# Side-chain replacements in a minibinder against a DUF5339 protein

The target is a DUF5339 domain-containing protein from Pasteurellaceae.

Target sequence: MQNNTVVTLPQQCEQLFKATESLIAEAEKQPGTHTQLNKIKSKLNQSKQQILEMELATQIKSCDVGLVRLASKQNNATN

Starting binder sequence: SDILEKLEKVKEKGSPNIKEEALKIVVDYLDEIEEELEEEEEEEEDEEEVPFRKVLKVVSIAELLQLYLYFIKEIEENNQ

Structure prediction before any mutation:
């Protein structure tokens, strides 16, 4: 019972947040972005907490769909 | 589309703070998306759709940041 508490996101969600956090880090290299990126970081943290409140199976399913959507857009931009 | 038009206008304007203006446009657009998603969540009876909308907020952040970085890269290449 005590070893079933999950305090981290599943792989599908971790990949989604890691990709988003990498984009924030790249954007931070630009001048004058501090105020707007702080807003984005707050929004991202809020979404993370909301996702952690869901059941694990729901987290996996939703984040997997999100990854597919994000990967589709990246392929178009690369071409 | 509406965001692409706003970014194009900022690019044509050519102001010295174009990168800051572009990010503000991105964040304002994201705020509008979040308000629309929250209104839909309050009206939604199917609780399974609400979890996806939380993830959609994250995807939207990522997509709009990709757009911002693409826009910045294009500006830097055109200034060459």
């Amino acid at each position: 019972m005590q070893n079933n508490t999950v305090v981290t996101l599943p792989q599908q969600c971790e990949q989604l947040f890691k990709a988003t956090e990498s984009l924030i880090a790249e954007a931070e290299k630009q001048p004058g972005t501090h105020t707007q990126l702080n807003k984005i970081k707050s929004k991202l943290n809020q979404s993370k907490q909301q996702i952690l409140e869901m059941e694990l199976a729901t987290q996996i399913k939703s984040c997997d769909v999100g990854l597919v959507r994000l990967a589709s857009k990246q392929n178009n931009a690369t071409n | 589309s509406d965001i692409l038009e706003k970014l194009e206008k900022v690019k044509e304007k050519g102001s010295p703070n174009i990168k800051e203006e572009a990010l503000k446009i991105v964040v304002d657009y994201l705020d509008e998306i979040e308000e629309e998603l929250e209104e839909e969540e309050e009206e939604e009876e199917d609780e399974e759709e609400v979890p996806f909308r939380k993830v959609l907020k994250v995807v939207s952040i990522a997509e709009l940041l990709q757009l911002y970085l693409y826009f910045i890269k294009e500006i830097e290449e055109n200034n060459q």

All structures and binding effects described here are predicted by computation, and none is measured in a laboratory.

## Trial 1: Val27 to Gly, Leu65 to Phe, Tyr68 to Gly

With these replacements, the binder ranks far lower than the starting design, which serves as the reference. In the reference, Val27 on helix 2 touches target Gln36 and Ile40. On helix 3, Leu65 fits against target Leu23, Ile24 and Ile40, and Tyr68 against target Ala27. The variant cannot be placed reliably on the target. Glycines may remove packing and loosen both helices, and phenylalanine may crowd its site, but these effects cannot be separated.

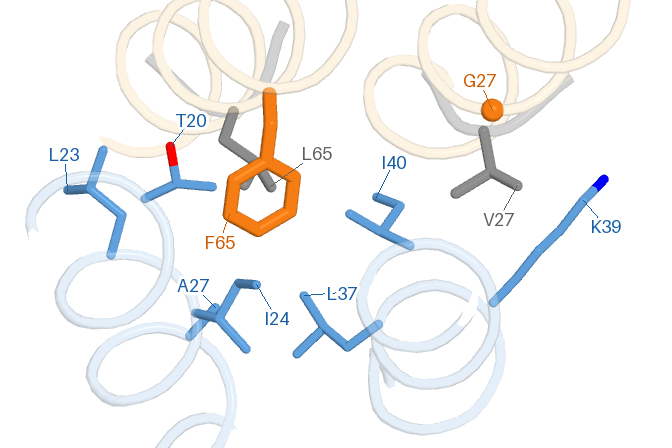
Leu65 to Phe and Val27 to Gly near target Leu23, Ile24 and Ile40, with old side chains gray, new ones orange and target residues blue. These views use one predicted model apiece and draw its polar contacts as dashes; the discussion ignores those that don't recur across predictions.

## Trial 2: Lys54 to Phe, Val58 to Gly, Ala62 to Ser

Predicted binding is greatly reduced. Binder Val58, on helix 3, rests against target Leu16, Phe17 and Leu44, whereas glycine hardly reaches the target. Phe54 and Ser62 keep their predecessors' packing partners, so the uncovered hydrophobic patch is the likeliest cause.

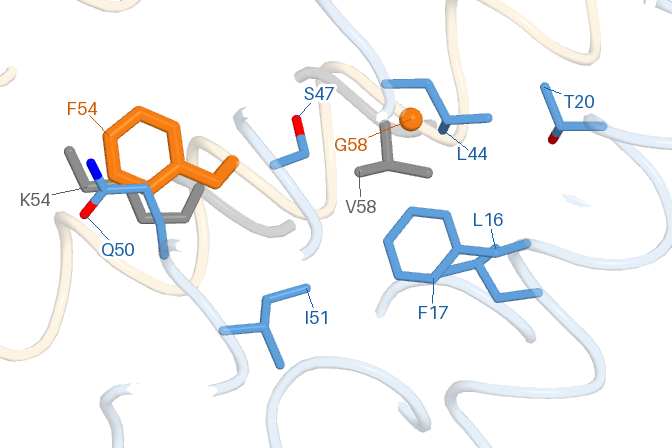
Val58 to Gly and Lys54 to Phe near target Leu16, Phe17, Leu44 and Gln50.

## Trial 3: Lys19 to Leu, Glu63 to Tyr, Tyr68 to Ser

The calculation strongly disfavors this combination. In the reference, Lys19 hydrogen-bonds to target Gln30, Glu63 forms a salt bridge with target Arg69, and Tyr68 covers target Ala27. The replacements remove a hydrogen-bond donor, a negative charge and a ring, respectively. Any could matter, and no dependable model of the complex emerges to distinguish them.

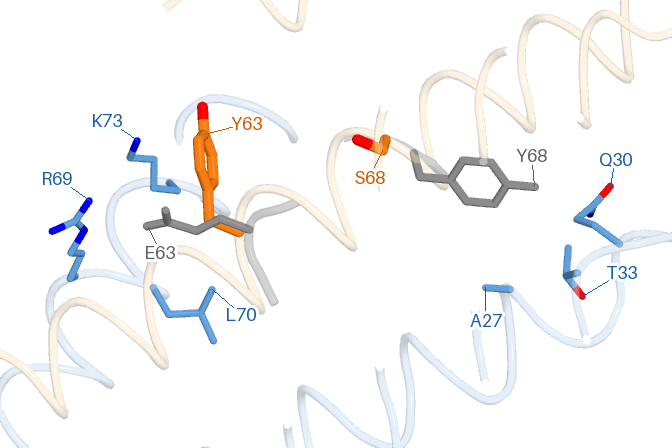
Glu63 to Tyr and Tyr68 to Ser, laid onto the reference pose, near target Ala27, Arg69 and Lys73.

## Trial 4: Phe52 to Leu, Val58 to Glu, Ile61 to Phe

This variant ranks lower. Leu52 still meets target Val65. Glu58 hydrogen-bonds to target Ser47 but puts a charge against target Leu16 and Phe17, where shedding water is probably costly. Phe61 keeps isoleucine's contact with target Lys43 while losing Thr20 and Leu44, which may also contribute.

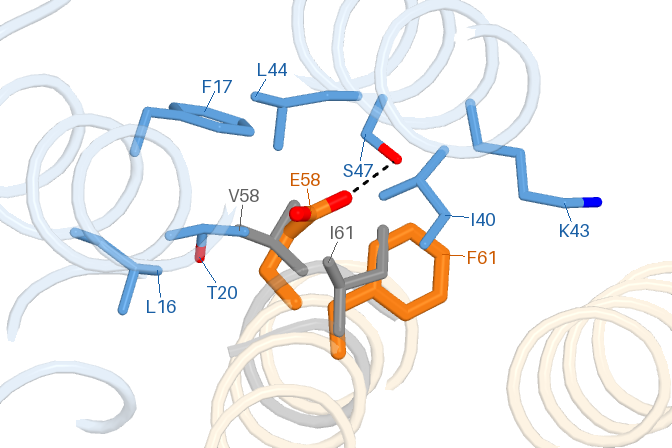
Val58 to Glu and Ile61 to Phe near target Leu16, Phe17, Lys43 and Ser47.

## Trial 5: Lys19 to Arg, Leu23 to Phe, Glu76 to Leu

Predicted binding is essentially unchanged, and the reference stays. Arg19 preserves the hydrogen bond to target Gln30, and binder Phe23 lies on target Thr33, Gln36 and Leu37 just as leucine does. Position 76 has little target contact in either form. The replacements appear to leave the existing roles filled.

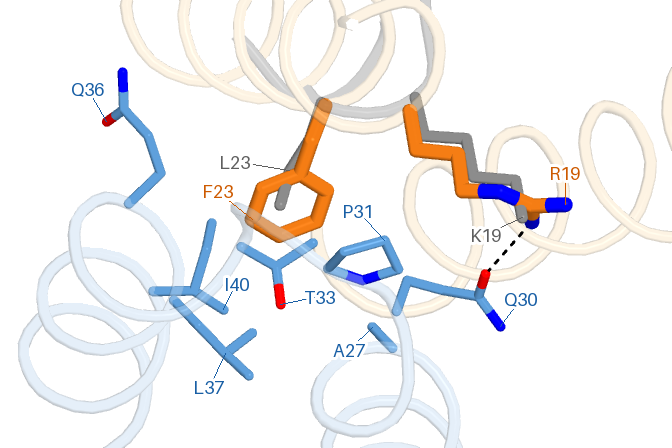
Leu23 to Phe and Lys19 to Arg near target Gln30, Thr33, Gln36 and Leu37.

## Trial 6: Val27 to Pro, Phe52 to Lys, Ile72 to Leu

By the model, this design is less likely to bind. Pro27 and Leu72 retain the old contacts, but Lys52 leaves target Val65 and only grazes target Ser62. That loss may count, as may the strain of placing proline, which lacks a backbone hydrogen-bond donor, inside helix 2.

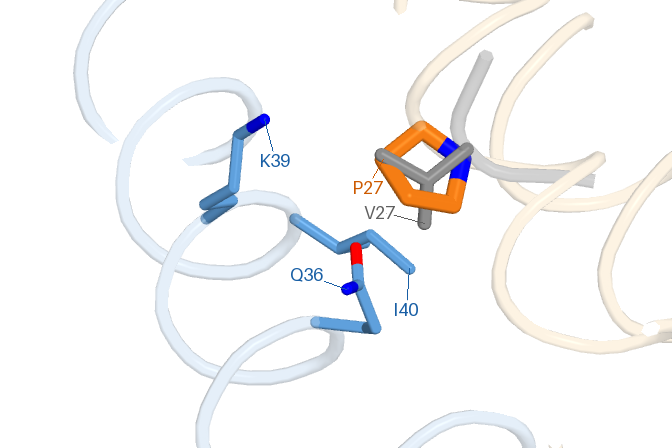
Val27 to Pro near target Gln36, Lys39 and Ile40.

## Trial 7: Ile72 to Val

The variant ranks about level with the reference. Both side chains touch Gln30 in a target loop, so isoleucine's extra carbon seems dispensable here.

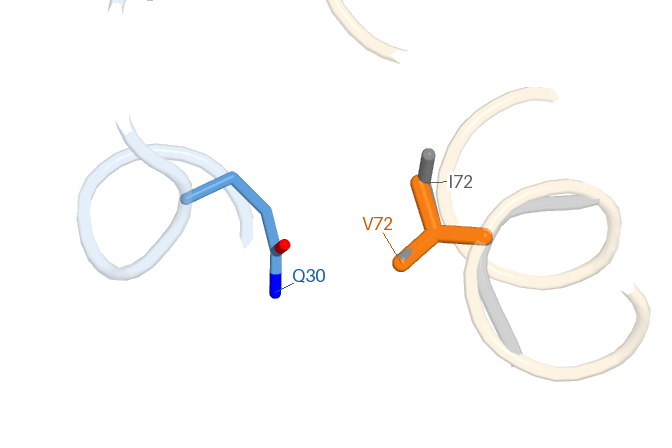
Ile72 to Val beside target Gln30.

## Trial 8: Lys11 to Phe, Phe52 to Ser, Gln66 to Asn

The calculation neither favors nor disfavors this set. Position 11, on helix 1, makes no lasting target contact, and Asn66 keeps glutamine's contact with target Leu23. Ser52 exchanges target Val65 for Met54 and a backbone hydrogen bond to target Ser62, which may compensate for the missing ring.

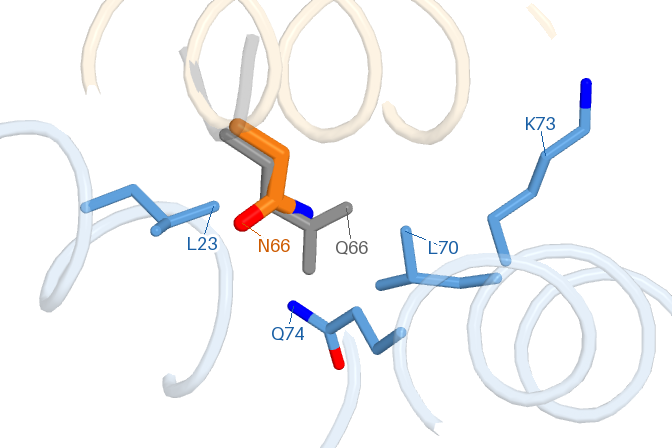
Gln66 to Asn near target Leu23, Leu70 and Lys73.

## Trial 9: Val27 to Ala, Phe52 to Ser, Lys54 to Arg

Predicted binding stays about the same. Ala27 keeps target Gln36 but loses Ile40, and Ser52 behaves as in trial 8. Arg54 adds a salt bridge with target Glu53 and a hydrogen bond to the backbone of target Gln50. Alanine suits helices, so its tolerance at position 27 suggests that any harm from glycine or proline there involves the backbone.

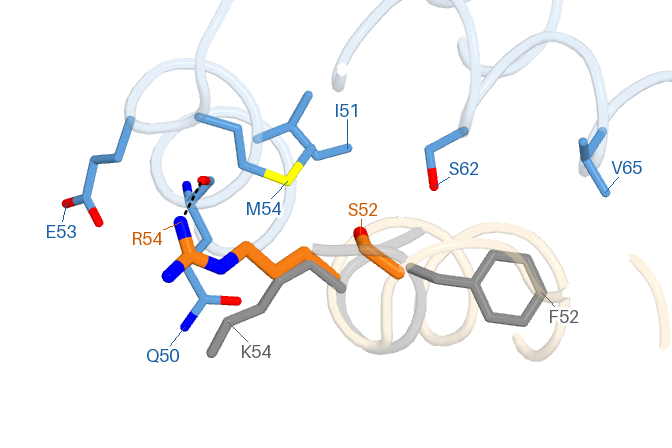
Lys54 to Arg and Phe52 to Ser near target Gln50, Glu53, Met54 and Ser62.

## Trial 10: Lys54 to Phe

Alone, this replacement comes out even in the prediction. Lysine lies against target Gln50, while the ring reaches target Phe17, Ser47, Ile51 and Cys63. The contacts do not explain why this brings no gain, although binder Leu56 does lose target Arg69. The result points to the other replacements as the trouble in trial 2.

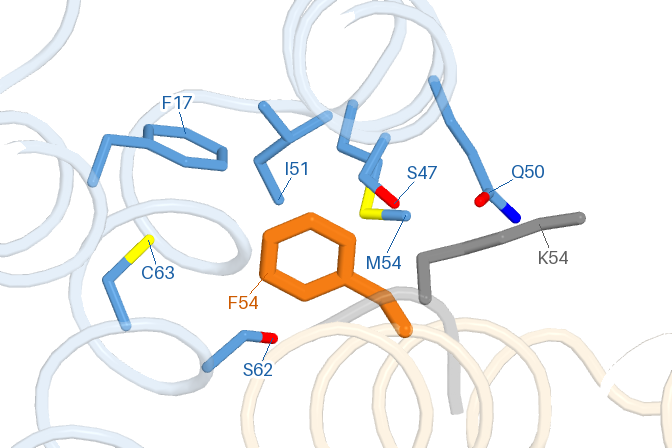
Lys54 to Phe near target Phe17, Ser47, Ile51 and Cys63.

## Trial 11: Leu69 to Gln

The ranking hardly moves. Binder Leu69 touches target Leu23, Glu26 and Ala27, and glutamine retains only Glu26. Hydrophobic packing at this position apparently contributes little.

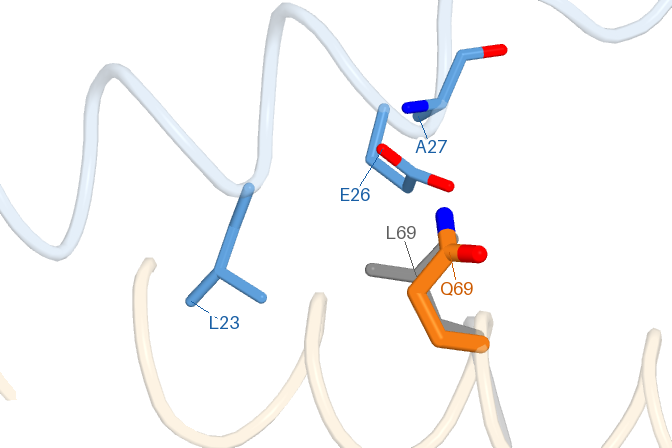
Leu69 to Gln near target Leu23, Glu26 and Ala27.

## Trial 12: Pro51 to Ala

Predicted binding is improved, and this variant becomes the reference. Ala51 keeps proline's contact with target Met54 and gives up Thr58. The gains lie elsewhere: binder Glu48 forms a salt bridge with target Lys61, and binder Lys57 hydrogen-bonds to target Gln50. Removing proline plausibly lets the early part of helix 3 adopt a shape that positions these neighbors better.

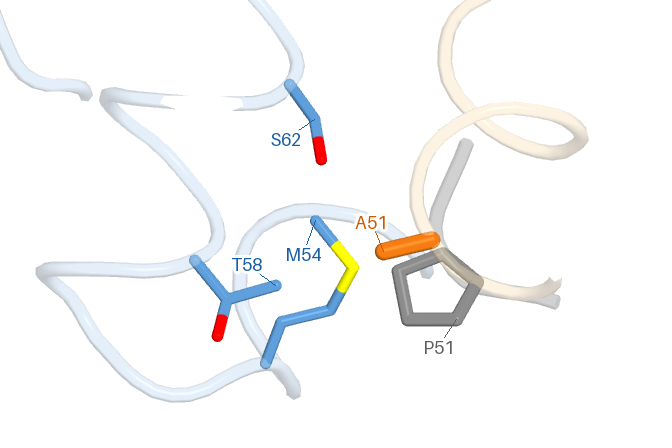
Pro51 to Ala near target Met54, Thr58 and Ser62.

## Trial 13: Phe52 to Leu

Against the Ala51 reference, predicted binding is about unchanged. Leucine takes over the ring's contact with target Val65. Binder Glu63 loses its salt bridge with target Arg69, suggesting that this particular pairing is not essential.

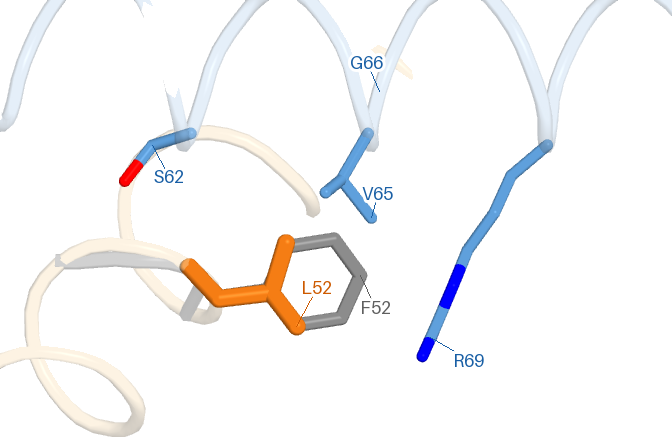
Phe52 to Leu near target Ser62, Val65 and Arg69.

## Trial 14: Lys54 to Arg

This replacement ranks alongside the reference and is not adopted. Lysine here only brushes the target, whereas arginine lies along target Gln50 and Met54, hydrogen-bonds to the Gln50 backbone and pairs with target Glu53. The cost of desolvating and ordering a long, charged side chain may cancel these gains.

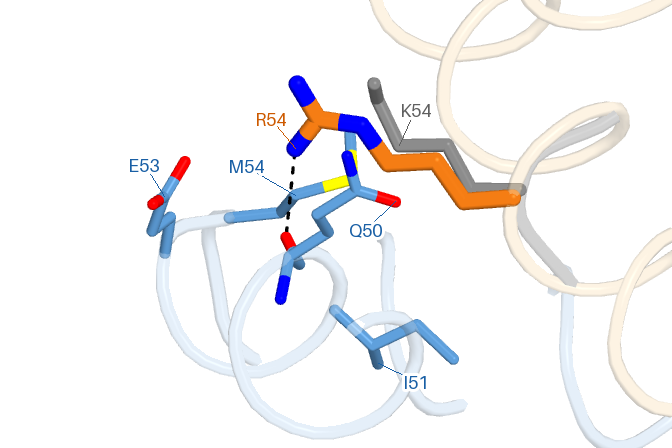
Lys54 to Arg near target Gln50, Glu53 and Met54.

## Trial 15: Ala51 to Arg, Glu63 to Arg, Glu76 to Pro

The combination comes out behind in the prediction. Arg63 loses the salt bridge with target Arg69 and sets a positive charge beside target Lys73, making repulsion plausible. Arg51 touches target Met54 and Thr58, but binder Lys57 loses its hydrogen bond to target Gln50. Pro76 has no stable target contact and may disturb helix 3. No single cause is isolated.

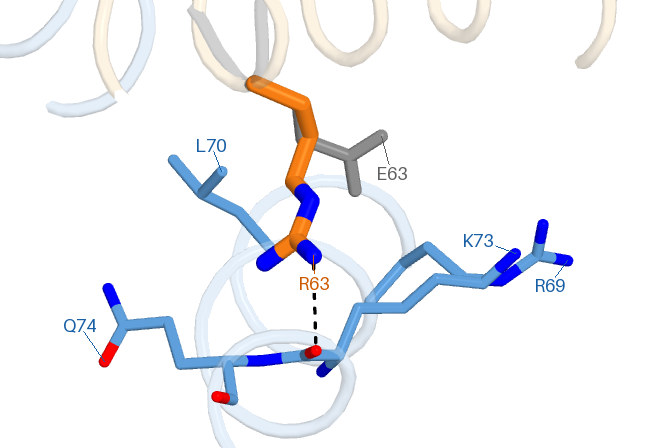
Glu63 to Arg near target Arg69 and Lys73.

## Trial 16: Lys54 to Arg, Ile61 to Met, Ile72 to Val

The calculation favors this variant, which becomes the reference. Met61 keeps target Lys43 and Leu44 and trades Thr20 for the more hydrophobic Ile40. Arg54 again hydrogen-bonds to the backbone of target Gln50, and Val72 stays on target Gln30. Arg54 and Val72 each make little difference in earlier single trials, so flexible methionine is a plausible source of the gain. It is never tested alone, however, and the replacements may act together.

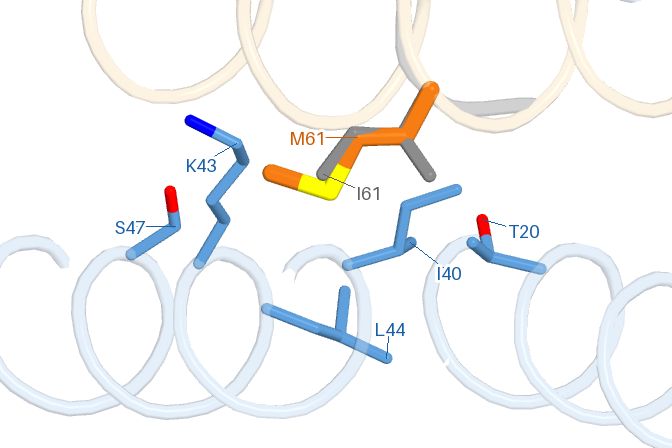
Ile61 to Met near target Thr20, Ile40, Lys43 and Leu44.

## The final design and what the target wants

The best design comes from trial 16 and ranks far higher than the start. It carries Pro51 to Ala, Lys54 to Arg, Ile61 to Met and Ile72 to Val.

Final binder sequence: SDILEKLEKVKEKGSPNIKEEALKIVVDYLDEIEEELEEEEEEEEDEEEVAFRRVLKVVSMAELLQLYLYFVKEIEENNQ

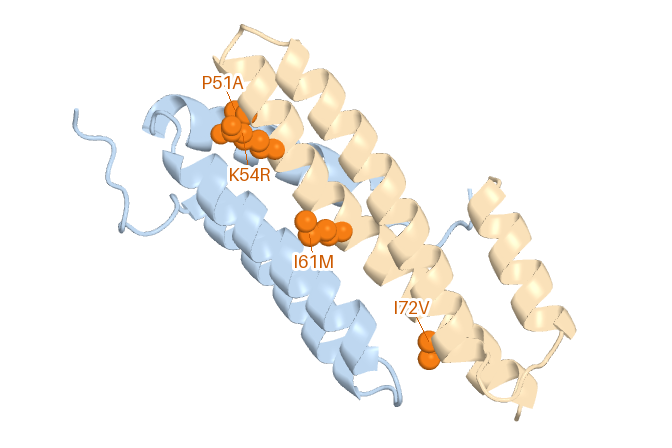
The final complex, with the target pale blue, the binder pale orange and side chains that differ from the start as orange spheres.

The predictions favor a nonpolar face on binder helix 3: Val58 against target Leu16, Phe17 and Leu44, Met61 against target Ile40 and Leu44, and Leu65 against target Leu23 and Ile24. Binder Val55 and Val59, never varied, extend this face, and helix 2 supports it with nonpolar residues at positions 23 and 27.

Around this core, the predictions favor alanine over proline at binder position 51, and appear to favor acidic residues facing the target's positive charges, with Glu48 near target Lys61 and Glu63 near target Arg69 and Lys73. Binder positions 52, 54, 69 and 72 tolerate some variation, and added contacts at 54 do not by themselves improve predicted binding.

The features to avoid are inferred from combined replacements: glycine or a charge at position 58, bulky rings at 61 and 65, a positive charge at 63, a very small residue at 68, and glycine or proline within the contacting helices.